Target, a nucleotidyltransferase domain-containing protein from Clostridia: MRKRYSLIKKKRSVILNKIKDLLAAKKEISFVYVHGSFIDGETFSDIDIAVYLSPMPAGTDSIYYEFALESAIEEQTGYPVDVRIINKAPLSFKFSVLRSGKCILEKDEDLRVAFQERTTSMYYDFAPFREQYLKEVLKL

Starting minibinder, 74 residues: MKLSRKELIRAIRRLYRDFRKFLRQLRKIREETPEYAKEYVEEFRENWEERYKDFPPVLKLVEEFFKKVEKELQ

Predicted structure:
Amino acid sequence: MRKRYSLIKKKRSVILNKIKDLLAAKKEISFVYVHGSFIDGETFSDIDIAVYLSPMPAGTDSIYYEFALESAIEEQTGYPVDVRIINKAPLSFKFSVLRSGKCILEKDEDLRVAFQERTTSMYYDFAPFREQYLKEVLKL
Amino acid sequence: MKLSRKELIRAIRRLYRDFRKFLRQLRKIREETPEYAKEYVEEFRENWEERYKDFPPVLKLVEEFFKKVEKELQ
């Protein structure tokens, strides 16, 4: 039961800038990706946002943090938002965000690059993804 | 540690969206690389059980979901 939206790229860029400005003010946010159909689809049902936090909130506080941030961004943009703290997300999710998402905010380049390198290394060490990678490399 | 009623409803709706996305991807794995389905299920189960460990009503739904998934993989 989810409404689909259609926006031209120029309007999506305006929304991304609003999200960037709002999140830049949060000291604990080190970098941000936007991913999913808002970035790569003709239509979307929500705006998928992944945030890396330093420091990471204690266990249960992460759920409250995500919901509070979703509410703040929904209020500013007028669209449904899904916020995920990416620090300890499942490996396949982290890799998907890095591969197909767009980094819209980066306060600490070294931290983002380290996260990207570690996630990519772990992803290709995981057996099913390693086999896919080897096939792609050897397809010639 | 307690979620308000509104927060609990939001968490459960979000969880069911996550279940659908997970099942869609699991179906692809079972069709293309079925030997890896168990490892994929275990990664998400461990992550989501840890994520919701302090929210018993939500955790119960996660546990029931993976019990069904694991039974279907046997």

The target site has a hydrophobic patch (I63, Y64, F67) beside charged residues (E66, E70, E74, D82, R84). Binder helix 1 lies against this region, while helix 2 reaches target P90, L91 and F126 to P128. All structures and outcomes here are computed predictions about the interface, with nothing measured. Each design edits the parent, the best binder so far.

Design 1 is R14A/R17F. Binder R14 forms salt bridges with target E66 and E70, lies against F67 and R84, and hydrogen-bonds to the V83 backbone. Binder R17 pairs with target D82 beside R2. Predicted binding is far weaker. No reliable pose emerges, so lost charge pairing is only a plausible cause.

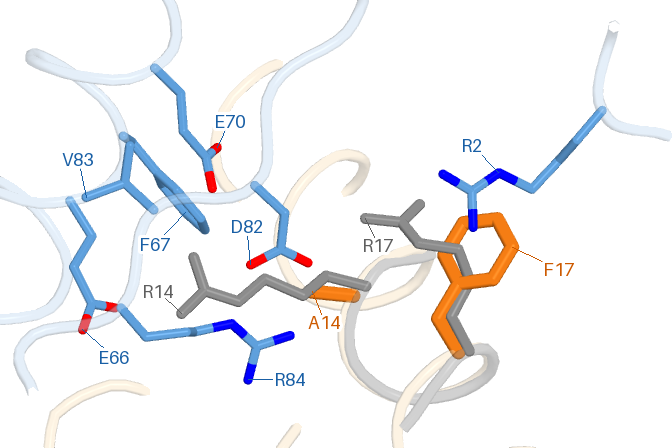
R14A/R17F overlaid on the parent's pose near target E66, E70 and D82, with old side chains gray, new ones orange and target residues blue. These views use one predicted model apiece and draw its polar contacts as dashes; the text follows the consensus of the predictions, so the two can differ.

Design 2 is R10L/D18Y/Y52I. Binder R10 touches target F67 and pairs with E70 and E74, D18 pairs with target R84, and Y52 rests on target I63. The calculation strongly disfavors it. The binder cannot be placed confidently, and the effects of removing charges and an aromatic ring cannot be separated.

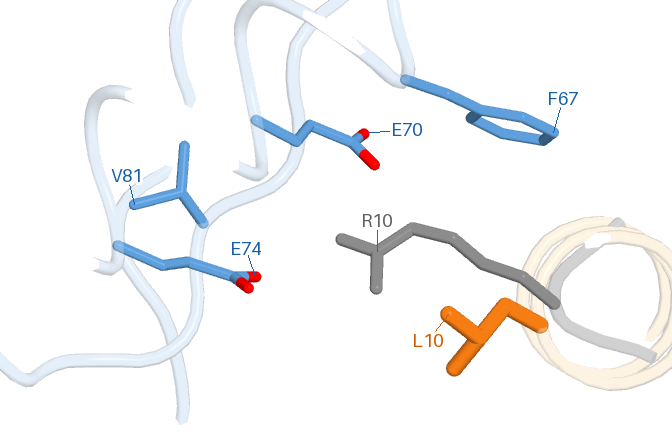
R10L overlaid on the parent's pose near target F67, E70 and E74.

Design 3, D18S/E43K/F44A, changes the partner of target R84 and two residues on target P90, of which E43 also holds target L91 by packing and a backbone hydrogen bond. It ranks far lower. Its pose is uncertain, though lysine cannot accept a hydrogen bond as glutamate does, and alanine would probably cover less of the proline.

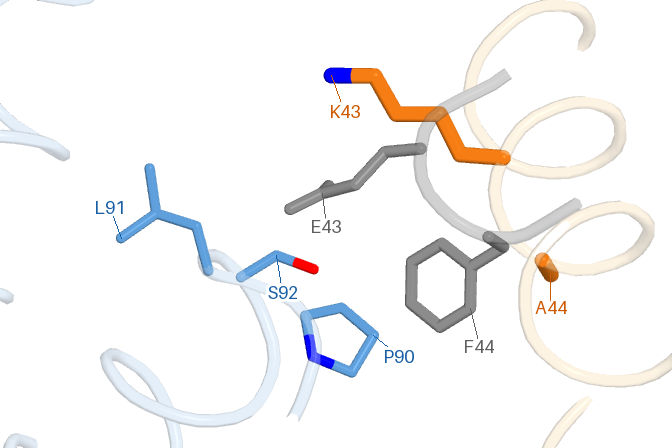
E43K/F44A with target P90, L91 and S92.

Design 4, R10E/E43V, alters the residues holding target E70, E74 and L91. It is predicted to bind far more weakly. The pose shifts, with binder E10 keeping only target F67 and V43 only target P90. Repulsion from the target's glutamates and the missing backbone bond may both contribute.

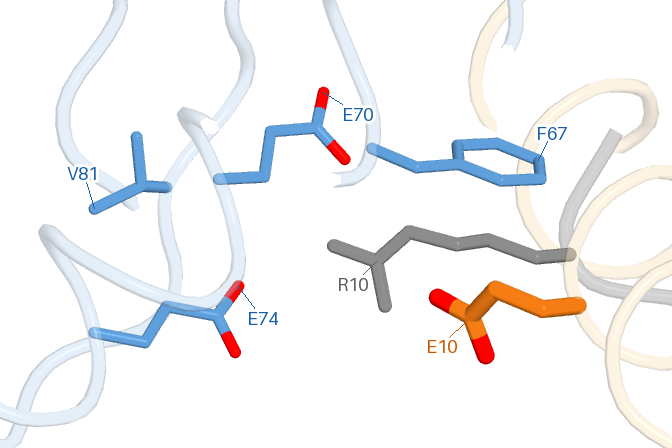
R10E with target F67, E70 and E74.

Design 5 is D18G/R51D. Binder D18 pairs with target R84, while R51 pairs with target E66 and touches I63. Predicted binding is about unchanged, and the parent stays. Both salt bridges disappear, but D51 still touches target I63, and binder K21 picks up target D48. The old bridges seem dispensable, or else compensated.

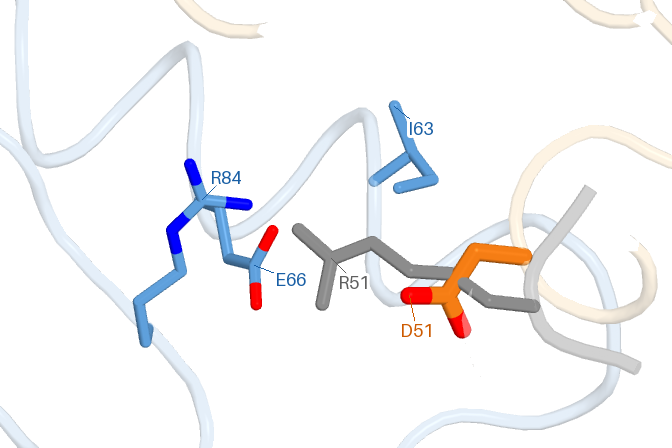
R51D with target I63, E66 and R84.

Design 6 is M1W/R14E/E39M. Binder M1 touches target Y64, R14 bridges target E66 and E70, and E39 rests on target F126. The edits are predicted to destabilize the complex greatly. No dependable pose results. An acid facing the target's glutamates is a likely cause, though it is not isolated.

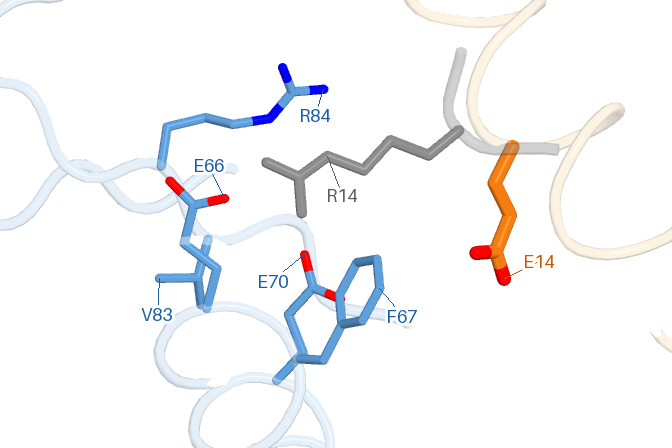
R14E overlaid on the parent's pose near target E66, E70 and R84.

Design 7, R14I/E39Y/D54S, replaces the same arginine and the residues touching target F126 and T60. It ranks about level and is not kept. Binder I14 lies on target F67, Y39 has no lasting contact, and S54 hydrogen-bonds to target D61. Binder L3 and R10 gain hydrogen bonds to target Y64 and V81. These gains, with nonpolar packing on the ring, may offset the lost salt bridges.

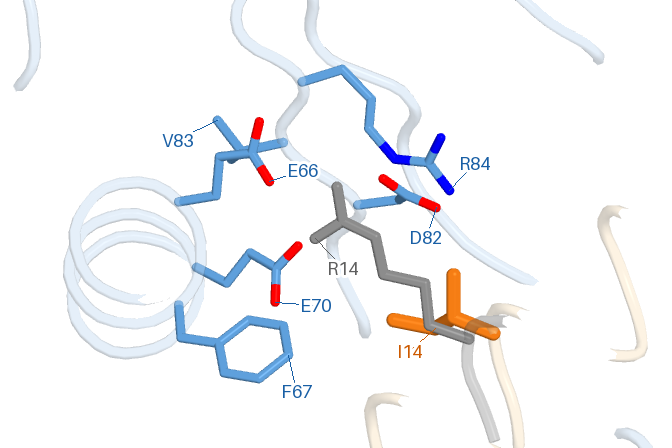
R14I with target E66, F67 and E70.

Design 8 is L3A/Y36W. Binder L3 lies against target Y64, and Y36 against target A127 and P128. Predicted binding is weaker. A3 only grazes target Y64, binder K2 loses its backbone bond there, and W36 moves to target F126 and F129. A loosened N-terminus could explain this, as could the bulkier ring.

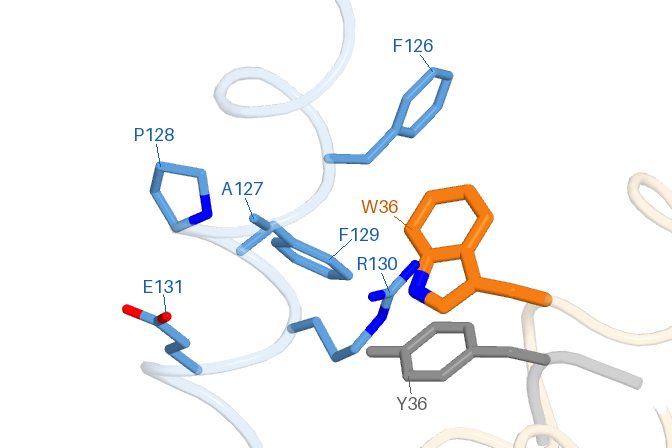
Y36W with target F126, A127, P128 and F129.

Design 9 is E7V/R10L/Y36M. Binder E7 touches target Y64 and F67, R10 pairs with target E70 and E74, and Y36 covers target A127 and P128. The calculation has no clear preference, so the parent remains. V7 keeps both aromatic contacts, L10 retains target F67, and M36 meets target P128 and F129. New hydrogen bonds from binder E43 to target S92 may help balance the missing salt bridges.

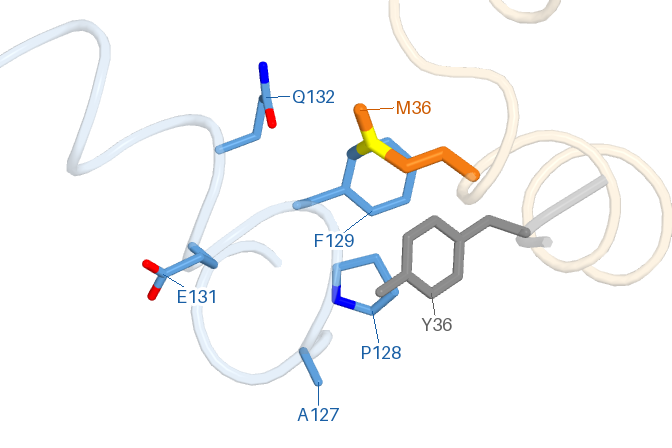
Y36M with target A127, P128 and F129.

Design 10 is E31R/E39L. Binder E31 has no regular target contact, and E39 rests on target F126. The design is predicted to bind more tightly and becomes the parent. R31 also stays out of contact, while L39 keeps target F126. Leucine probably suits an aromatic surface better than a carboxylate does, although a longer-range charge effect from E31R remains possible.

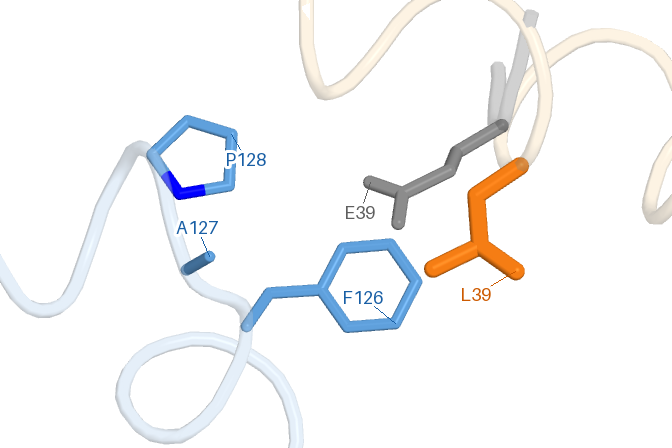
E39L with target F126, A127 and P128.

Design 11 is M1Q/Q25E. In this parent, M1 just brushes target T60 and Y64, and Q25 has no persistent contact. The ranking barely moves, and neither edit is kept. Q1 packs against both target residues and hydrogen-bonds to T60, while binder E25 stays unengaged. A bond at a flexible terminus may be worth little.

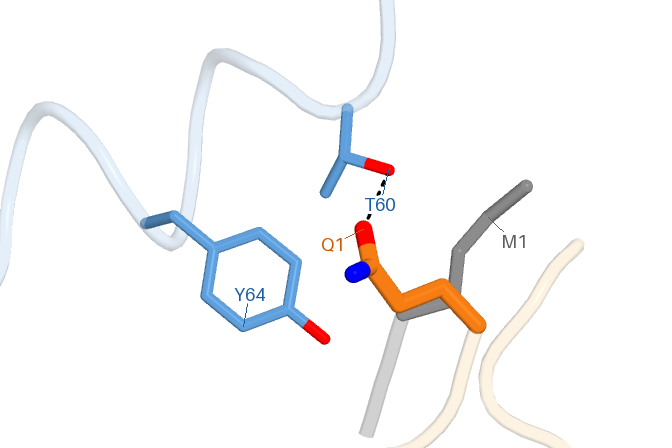
M1Q with target T60 and Y64.

Design 12 is R14Q/Y36K. Binder R14 spans target E66, F67 and E70, and Y36 now touches target F126, P128 and F129. It ranks far below the parent. Q14 hydrogen-bonds to target E70 and D82, and K36 keeps only target F129. Lost charge pairing and reduced packing apparently outweigh new salt bridges from binder R17 and K21 to target D46 and D48.

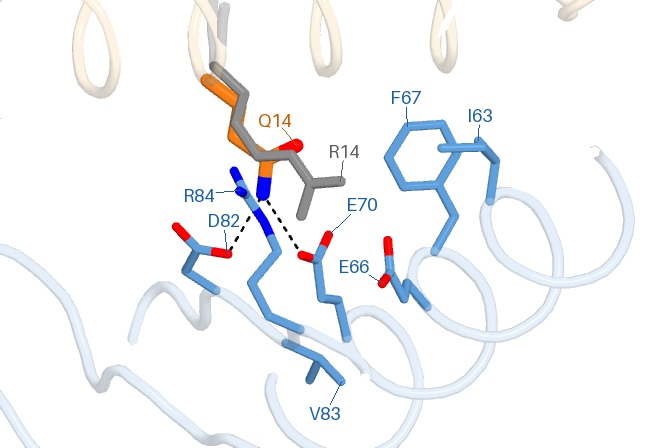
R14Q with target E66, F67, E70 and D82.

Design 13, A11E/R14W, replaces an alanine against target F67 and the arginine bridging target E66 and E70. Predicted binding is much weaker. There is no trustworthy pose to inspect, but both larger side chains may crowd the site, and binder E11 adds an acid near an acidic surface.

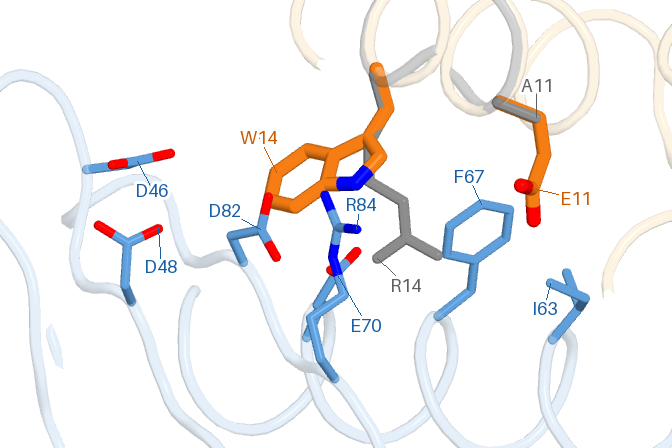
A11E/R14W overlaid on the parent's pose near target F67, E70, D82 and R84.

Design 14 is M1Y/R14D/F44L. Binder M1 skims target T60 and Y64, R14 pairs with the target's glutamates, and F44 covers target P90. It is heavily disfavored by the calculation. Its placement is unresolved. As in design 6, charge reversal at binder position 14 is a reasonable suspect among several edits.

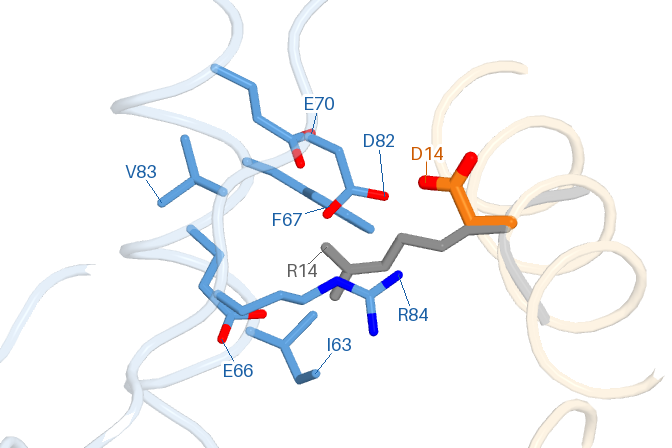
R14D overlaid on the parent's pose near target E66, E70 and D82.

Design 15 is D18Y/N47A. Binder D18 pairs with target R84, and N47 hydrogen-bonds to the target K88 backbone while touching P90. It is predicted to bind much more weakly. Y18 packs against and hydrogen-bonds to target D82, and A47 keeps only target P90. Since design 5 tolerates losing D18, tyrosine's bulk or the lost backbone bond seems the likelier cause.

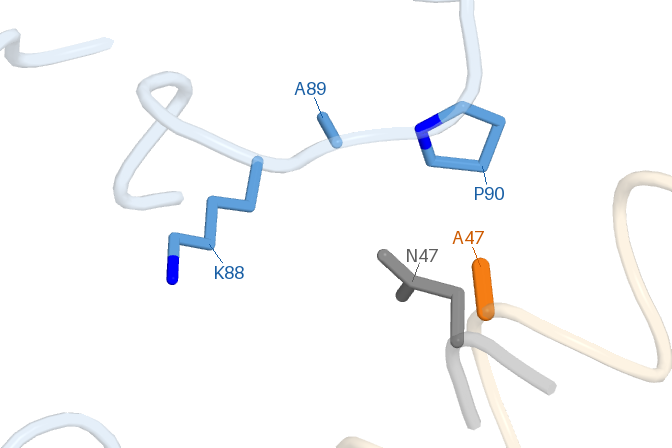
N47A with target K88, A89 and P90.

Design 16 is F44Y/F55H/K67A. Binder F44 sits on target P90, F55 touches target T60, I63 and Y64, and binder K67 has no stable contact. Predicted binding is stronger, making this the new parent. Y44 keeps the proline and hydrogen-bonds to target S92, H55 keeps target I63 and hydrogen-bonds to D61, and binder A67 remains unengaged. Rings that add a polar bond while still packing probably help, though no edit is isolated.

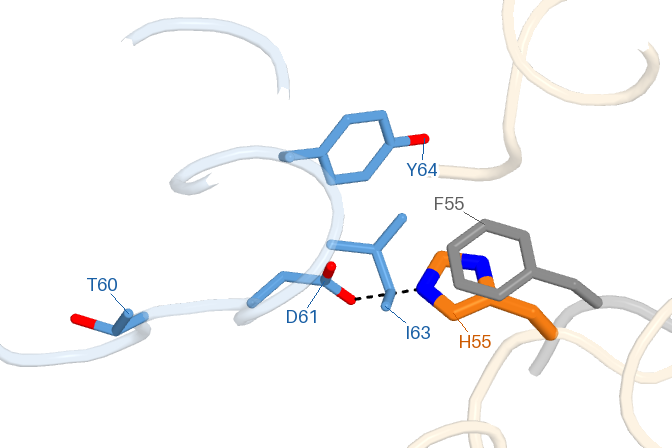
F55H with target T60, D61, I63 and Y64.

Design 17 is R10E/L39E. Binder R10 touches target F67 and pairs with E70 and E74, while L39 rests on target F126. The edits are predicted to destabilize the complex. Both glutamates keep their aromatic contacts, but position 10 loses its salt bridges and binder R14 loses target E66. This fits both the repulsion suspected in design 4 and the preference for leucine inferred from design 10.

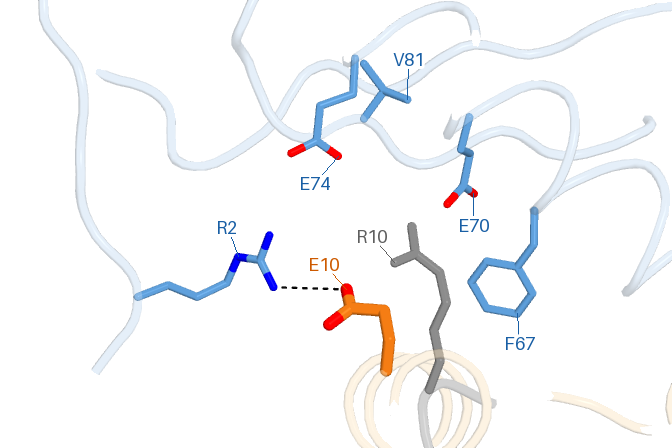
R10E with target F67, E70, E74 and V81.

Design 18 is R14K/R17A. Binder R14 holds target E66, F67, E70 and the V83 backbone, and R17 lies against the like-charged target R2. It ranks about the same, leaving the parent in place. K14 pairs with target E70 and D82 and keeps the backbone bond, while A17 falls out of contact. Lysine appears to cover much of arginine's role, perhaps helped by relief of repulsion at position 17.

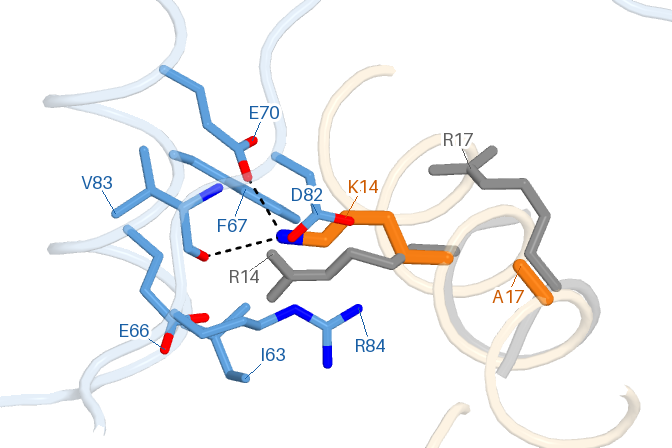
R14K/R17A with target E66, E70, D82 and V83.

The best overall is design 16, carrying E31R/E39L/F44Y/F55H/K67A. It ranks far higher than the start, and its interface is predicted with confidence.

Final sequence: MKLSRKELIRAIRRLYRDFRKFLRQLRKIRRETPEYAKLYVEEYRENWEERYKDHPPVLKLVEEFFAKVEKELQ

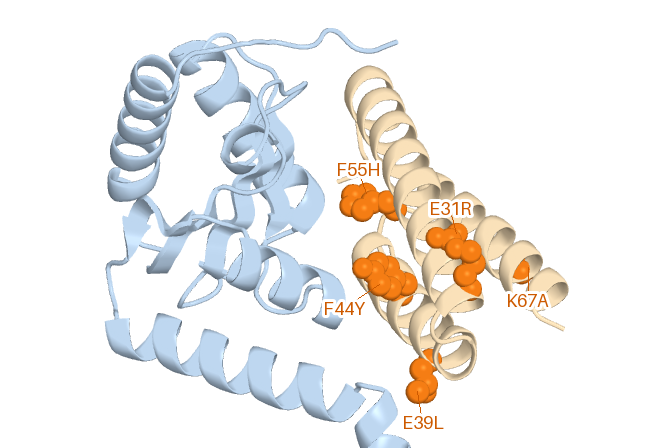
The final complex, with the target pale blue, the binder pale orange and side chains that differ from the start as orange spheres.

The predictions favor a binder whose helix 1 covers target F67 and offers positive charge to target E66, E70 and E74. Binder R10 and R14 do both, beside a small A11. Lysine or isoleucine at 14 and leucine at 10 are tolerated alongside other edits, so the salt bridges appear replaceable. Elsewhere, the favored combination puts binder L3 on target Y64, leucine at 39 on target F126, tyrosine at 44 by target P90 and S92, and histidine at 55 by target D61 and I63. It also keeps binder Y36 on target P128, and binder E43 and N47 bonded to the target backbone.

The calculation disfavors designs with acids at binder positions 10, 11 or 14, alanine, glutamine or tryptophan at 14, tyrosine at 18, or lost backbone bonds at 43 and 47. All these preferences are inferred from combined edits.